The target is an AraC family transcriptional regulator from Gammaproteobacteria, possibly a single domain of it.

Target sequence: MKTLLLLLVAISLLSSPEDASAKKQNKSAAVTRALGEVKQLSNDIQQLKGEVINLNRDLITIEEALLYPSSTRYSFFVSVSRGEFFTLESIKLKLDGKTITAHLYDEDARIALSRGGIHKLFVTNLSEGAHTVTAFFTGLGPNSTPFKRAHEVSFTKQKGQGFLEIGINDNGAIQEAIFELKHW

Starting binder sequence: DNGFFKFSKKEILIFLKLIKKEDPDKKELIKEVILNNNKEIIDRKAHKVFIEFYKEHKDEFDKKLE

This is the structural model for those sequences.
Amino acid sequence: MKTLLLLLVAISLLSSPEDASAKKQNKSAAVTRALGEVKQLSNDIQQLKGEVINLNRDLITIEEALLYPSSTRYSFFVSVSRGEFFTLESIKLKLDGKTITAHLYDEDARIALSRGGIHKLFVTNLSEGAHTVTAFFTGLGPNSTPFKRAHEVSFTKQKGQGFLEIGINDNGAIQEAIFELKHW
Amino acid sequence: DNGFFKFSKKEILIFLKLIKKEDPDKKELIKEVILNNNKEIIDRKAHKVFIEFYKEHKDEFDKKLE
Repeated sequence: MKTLLLLLVAISLLSSPEDASAKKQNKSAAVTRALGEVKQLSNDIQQLKGEVINLNRDLITIEEALLYPSSTRYSFFVSVSRGEFFTLESIKLKLDGKTITAHLYDEDARIALSRGGIHKLFVTNLSEGAHTVTAFFTGLGPNSTPFKRAHEVSFTKQKGQGFLEIGINDNGAIQEAIFELKHW
Repeated sequence: DNGFFKFSKKEILIFLKLIKKEDPDKKELIKEVILNNNKEIIDRKAHKVFIEFYKEHKDEFDKKLE
């Protein structure tokens, strides 16, 4: 970069024209503007190239996992509010009467959820139309008392990918887990 | 086991093109979702911002994906 600028300046000085002050001033401003535009474009290209190279290296592993076209894709997420009255141990999902996944939460996962994380639980292909999802939760309530809850929701899958957040909130007044299902 | 949701390489590249139009603060949160594509538990705030970004650009995203 400096070498190119020095070369341009050196060429101008070697020319030594008699109207150099006005011509030199206009040429210097235009050259500075052009160099600025080229530098910005060059930085943008290098950044895009780096992003493509990094993503290309990951392509092989991601393509092997890609079984879910966006037109039918439906994704399940779990969030937990800062509940003081329950400890989440497991979740099981049934979709249209069939068990599709079960997950056990360890202490590290529970801590991550309590600190504002969201768990990417499961992905599936789901046809347009009416569907029913049932979530089964197990855990420990107050005084380490075991609890089990089930919550069922019916919804209509639209064309295109869908997202369901299963929020587990704690109601301290009644010491119960409250489920919030949010379709995105 | 189907595992958890992940974006394809093609989808990530489309998001990187669309993200250029966003405010710097939103851009950073959306990048957090994209860069943590292989992470099972992600930041809920970043996830919310990403979903809003996706919904805003859904038609353009779907056209580019096809």

All structures and outcomes here are computed predictions, not experimental measurements.

## Trial 1

Is predicted binding better after K31R + R44E, or not?

Result: Not. It is far worse, and the starting binder remains the working design. Binder Lys31, in helix 2, has no steady target contact. Binder Arg44, in helix 3, rests against target Ser79, Gly116 and Ile118 and hydrogen-bonds to nearby backbone. The variant has no reliable placement. Glutamate's side chain cannot donate hydrogen bonds as arginine's does, a likely cause, though neither mutation is tested alone.

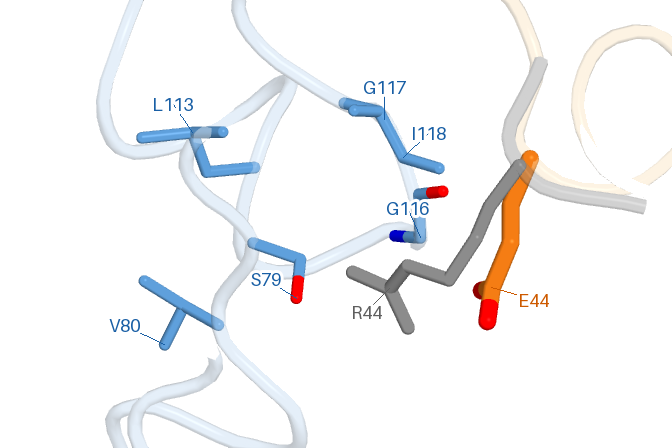
R44E beside target Val80, Gly116 and Ile118, with the old side chain gray, the new one orange and target residues blue. In every panel, a dashed line is a polar contact in that particular model; the text counts only contacts that most of the models share.

## Trial 2

Would the I41Y variant be expected to bind less well than the working design?

Result: No, it is predicted to bind better, and becomes the working design. On the binder's strand, Ile41 lies against target Ala109, Ala112, Gly117 and His119. Tyrosine trades the Gly117 contact for Leu113, suggesting that its ring covers this largely nonpolar patch more fully.

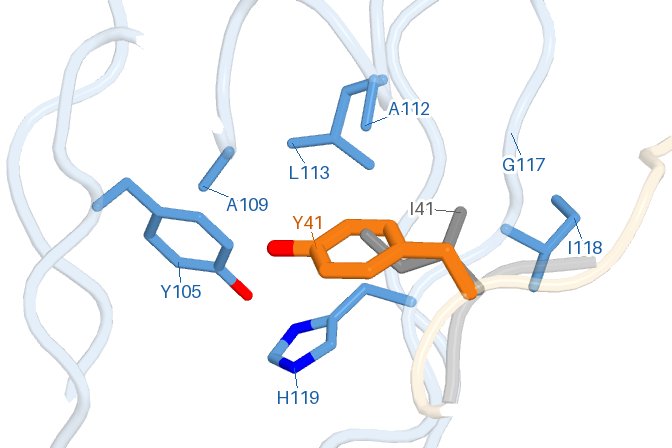
I41Y with target Ala109, Ala112, Leu113 and His119.

## Trial 3

What is the call on F5M + E40L: keep, cut, or indifferent?

Result: Cut; predicted binding worsens sharply. In the binder's loops, Phe5 sits against target Arg73, Ser75 and Val123, while Glu40 hydrogen-bonds to target His119 and the Lys120 backbone. The variant cannot be positioned with confidence. Losing either the flat ring or the polar side chain could be responsible.

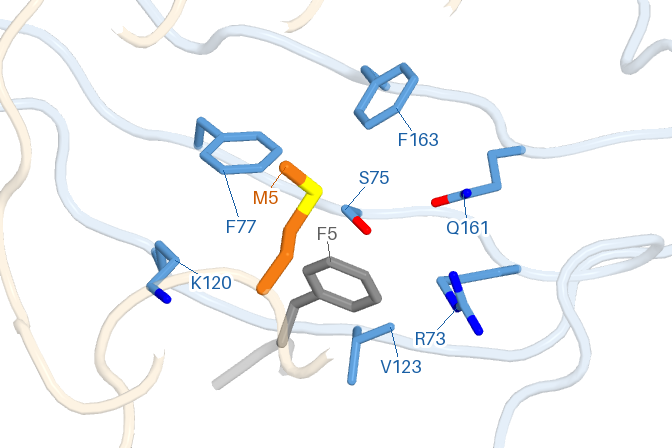
F5M laid onto the earlier design's pose, near target Arg73, Ser75 and Val123.

## Trial 4

Is modelled binding better after R44K + F61H, or not?

Result: Not. It is much worse. Binder Arg44 hydrogen-bonds to the target's Val80 backbone, while binder Phe61, in helix 3, only grazes target Ser70 and Gln161. No dependable complex emerges. Lysine keeps the charge but lacks arginine's broad hydrogen-bonding group, although the more polar ring at 61 could equally be the cause.

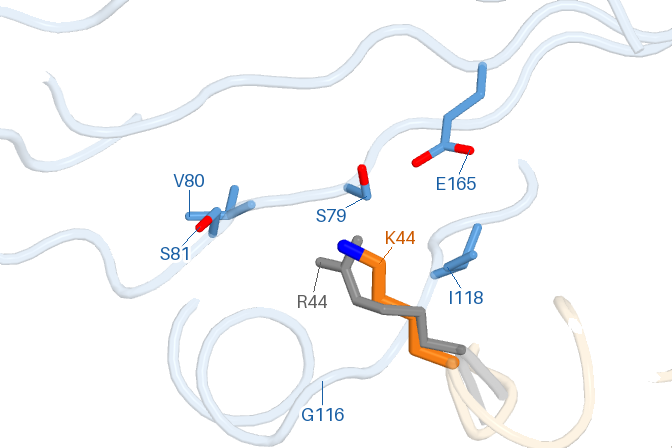
R44K with target Val80, Gly116 and Ile118.

## Trial 5

Would the E40S + K55L variant be expected to bind less well than the working design?

Result: No, about as well, and it is not carried forward. Binder Ser40 loses glutamate's contacts with target His119 but keeps the backbone bond to Lys120. In binder helix 3, Leu55 settles against target Trp184, which lysine only brushes. The backbone may be what counts at 40, or a loss and a gain may cancel.

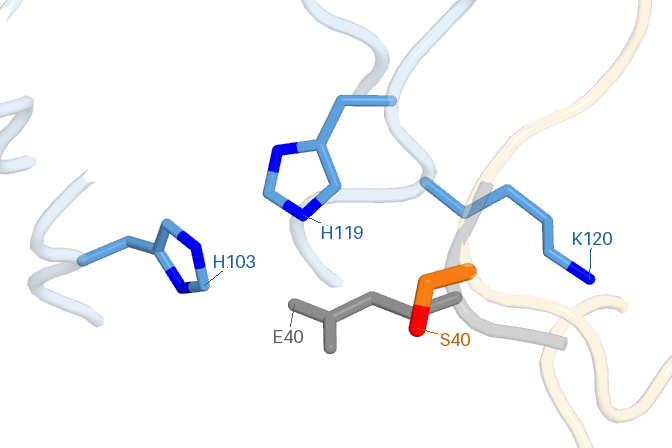
E40S with target His119 and Lys120.

## Trial 6

Is F15E one to keep, cut, or treat with indifference?

Result: Cut; predicted binding falls steeply. Binder Phe15, in helix 1, scarcely reaches target Gln161, yet glutamate leaves the binder's placement uncertain. So small a contact does not explain this. The ring may support the binder's own fold, where a charge would be costly.

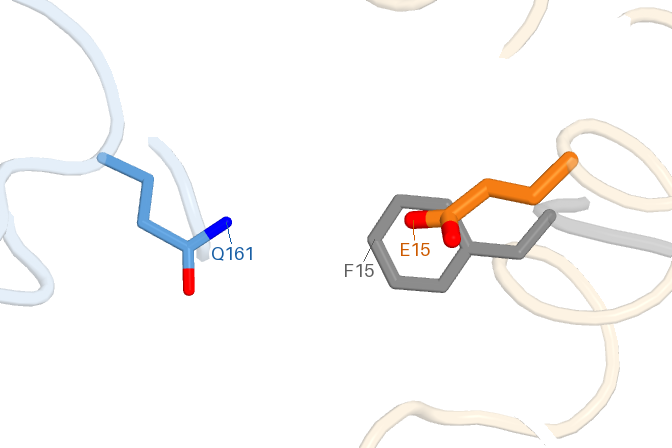
F15E beside target Gln161.

## Trial 7

Is predicted binding better after Y54K, or not?

Result: Not. It is far worse. Binder Tyr54, in helix 3, lies against target Gln161 and Phe163 and hydrogen-bonds to the Gln161 backbone. With lysine, no convincing complex forms. A flexible, charged chain is probably a poor substitute for a ring that both packs and bonds.

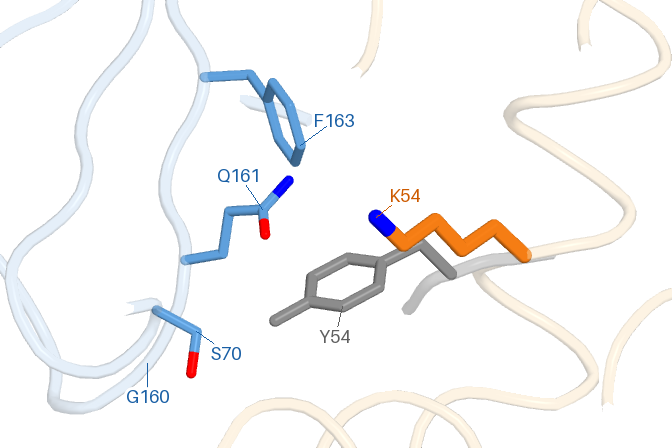
Y54K with target Gln161 and Phe163.

## Trial 8

Would the F61W variant be expected to bind less well than the working design?

Result: Yes, far less well. Binder Phe61 makes only marginal contact with target Ser70 and Gln161, yet tryptophan leaves no trustworthy binding arrangement. The position may need phenylalanine's size and character for packing within the binder, which would also mean Trial 4 cannot be pinned on R44K.

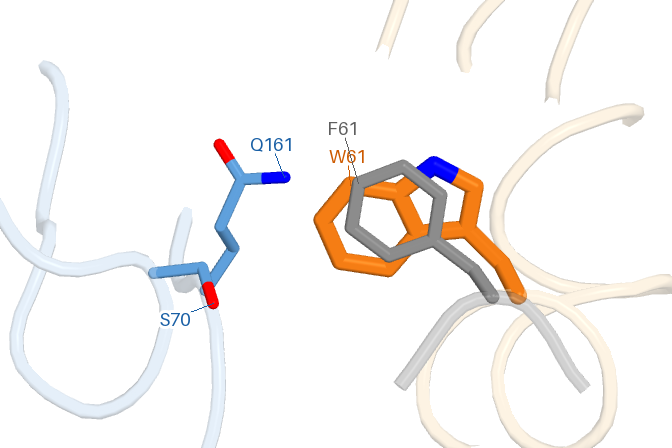
F61W with target Ser70 and Gln161.

## Trial 9

What is the call on I42T: keep, cut, or indifferent?

Result: Cut; modelled binding worsens greatly. On the binder's strand, Ile42 pairs backbones with target Ile118 and leans on its side chain. The threonine variant has no reliable placement. Threonine could make the same backbone bond, so its smaller, more polar side chain is the likely problem.

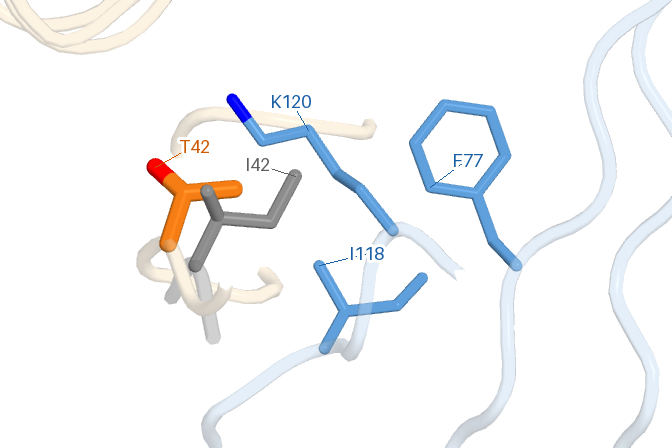
I42T with target Phe77, Ile118 and Lys120.

## Trial 10

Is predicted binding better after I51M, or not?

Result: Better, yes, and I51M joins I41Y in the working design. Binder Ile51, in helix 3, touches target Phe163 and Trp184. Methionine keeps both and also reaches Phe77. Its longer, flexible chain seems well suited to fitting among the three rings.

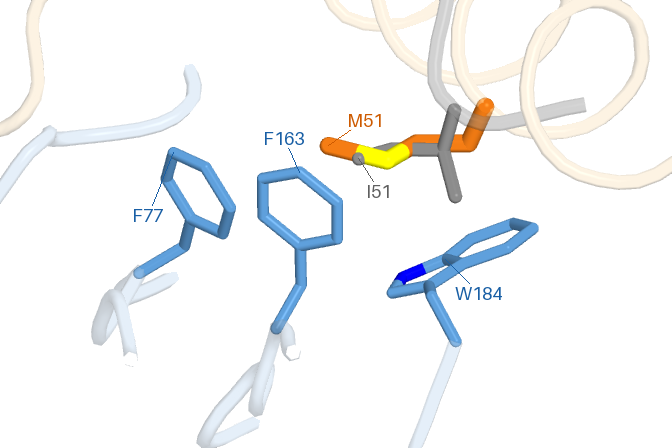
I51M with target Phe77, Phe163 and Trp184.

## Trial 11

Would the Y41F + F61T variant be expected to bind less well than the working design?

Result: Yes, much less well. Binder Tyr41, on the target patch around Ala112 and Leu113, loses its hydroxyl, binder Phe61 loses its ring, and the model cannot place the variant confidently. Position 61's earlier sensitivity makes F61T the stronger suspect, so this does not show that the hydroxyl is needed.

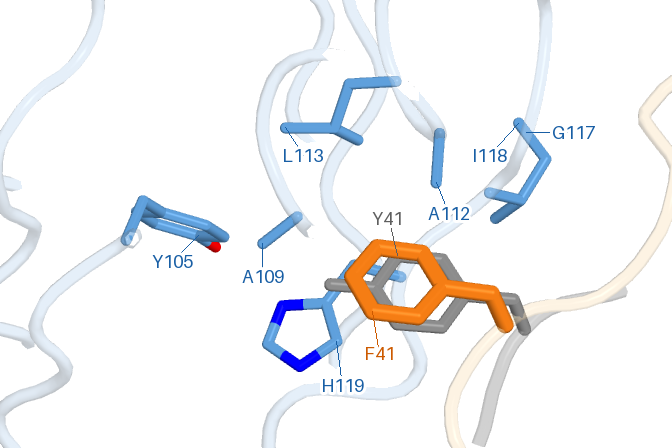
Y41F with target Ala109, Ala112, Leu113 and His119.

## Trial 12

Is K6R one to keep, cut, or treat with indifference?

Result: Indifferent; predicted binding is flat, and the working design stands. In the binder's opening loop, Lys6 rests against target Thr61, whereas arginine forms a salt bridge with target Glu64. Water competes for exposed charges, which may be why the new pairing adds little.

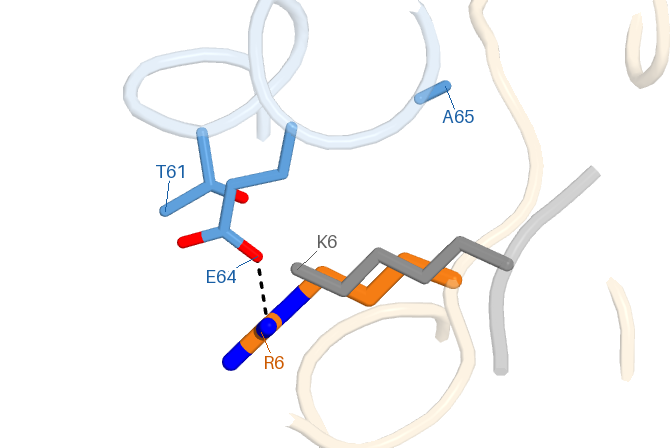
K6R with target Thr61 and Glu64.

## Trial 13

Is modelled binding better after N38H, or not?

Result: Not. It is far worse. Binder Asn38, in a loop, lightly touches target Asp58 and Thr61, while histidine makes no lasting target contact. These small changes do not account for the drop. Asparagine may help shape the loop leading into the binder's strand.

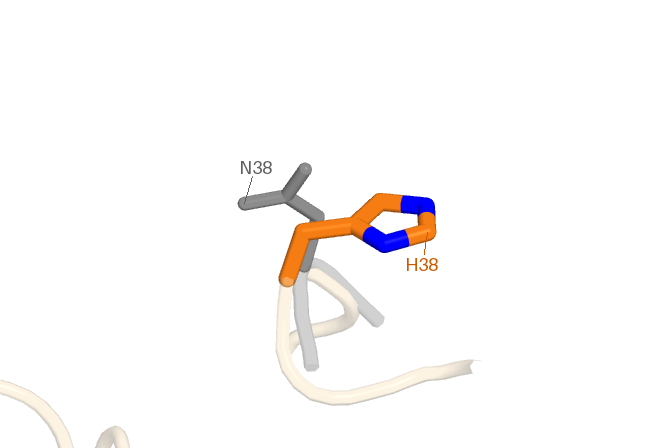
N38H with the old binder laid onto the new pose, and no target residue near enough to draw.

## Trial 14

Would the K6V variant be expected to bind less well than the working design?

Result: Yes, less well. Binder Val6 leaves target Thr61 for Phe77 and Lys120 and makes a backbone bond to Arg73. Meanwhile, binder Gly3, Phe4 and Phe5 lose contacts with target Val123, Lys120 and Arg73, respectively. Unlike lysine or arginine, the short nonpolar side chain appears to rearrange the loop at a net cost.

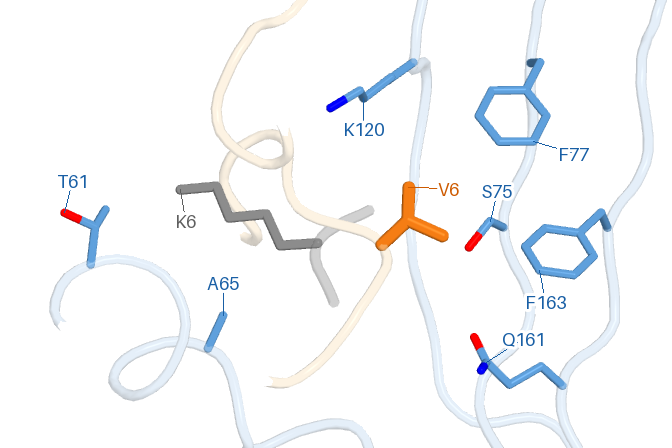
K6V with target Thr61, Phe77 and Lys120.

## Trial 15

What is the call on L16K + H47F: keep, cut, or indifferent?

Result: Keep; predicted binding improves, and both enter the working design. Binder position 16, in helix 1, has no steady target contact either way. In binder helix 3, Phe47 retains histidine's contacts with target Phe77 and Ile118 and adds Trp184. A nonpolar ring plausibly suits this cluster, though the two mutations' effects are not separated.

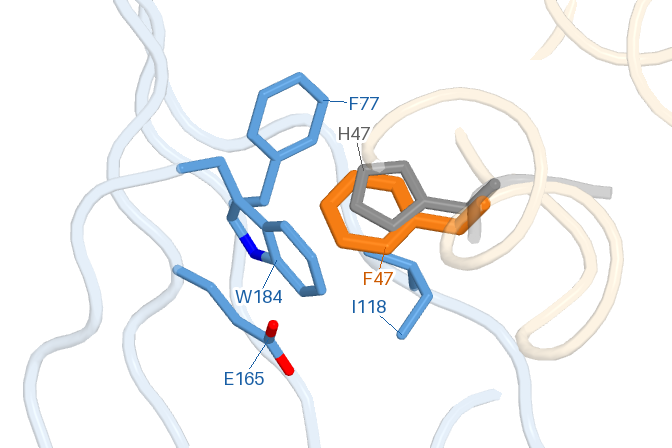
H47F with target Phe77, Ile118 and Trp184.

## Trial 16

Is predicted binding better after E11W, or not?

Result: Not. It is much worse. Binder Glu11, in helix 1, forms a salt bridge with target Arg73 and hydrogen bonds with Ser70 and Gln161. Tryptophan loses them all and merely skims target Leu66, and the binder shifts position. This polar site appears to favor an acid over a bulky ring.

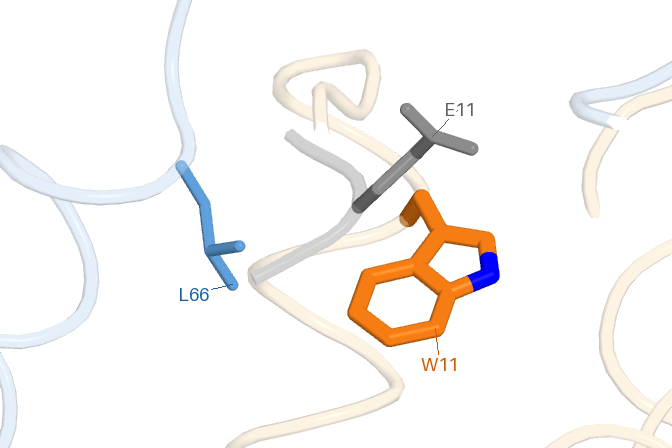
E11W with the old binder laid onto the new pose, beside target Leu66.

## What the target wants

The best design comes from Trial 15 and carries L16K + I41Y + H47F + I51M. It is predicted to bind far better than the start, through a confidently modelled interface.

Final binder sequence: DNGFFKFSKKEILIFKKLIKKEDPDKKELIKEVILNNNKEYIDRKAFKVFMEFYKEHKDEFDKKLE

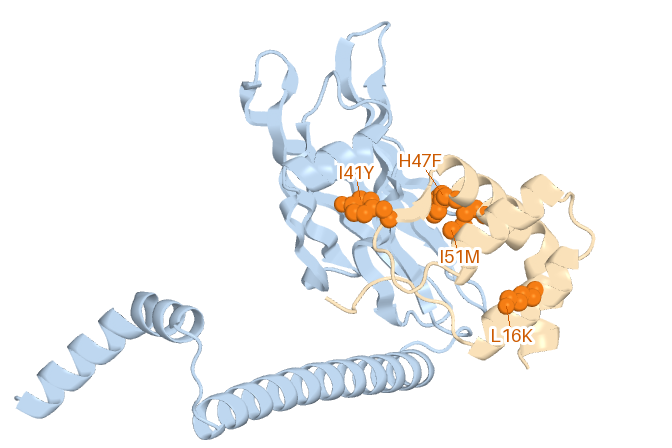
The final complex, with the target pale blue, the binder pale orange and side chains that differ from the start as orange spheres.

The predictions favor nonpolar coverage of target Phe77, Ile118, Phe163 and Trp184, shared among binder Phe5, Ile42, Phe47, Met51 and Tyr54. They also favor tyrosine at binder position 41, against target Ala112, Leu113 and His119. Backbone bonds from binder positions 40, 42 and 44 to target Lys120, Ile118 and Gly116 align the interface. The favored polar anchors are binder Glu11, facing target Arg73, and probably binder Arg44, reaching the target's Val80 backbone. Binder position 6 accepts either lysine or arginine.

The predictions disfavor threonine at binder position 42, lysine at 54, tryptophan at 11 and valine at 6. They also favor leaving binder Phe15, Asn38 and Phe61 alone, even though these make little contact with the target.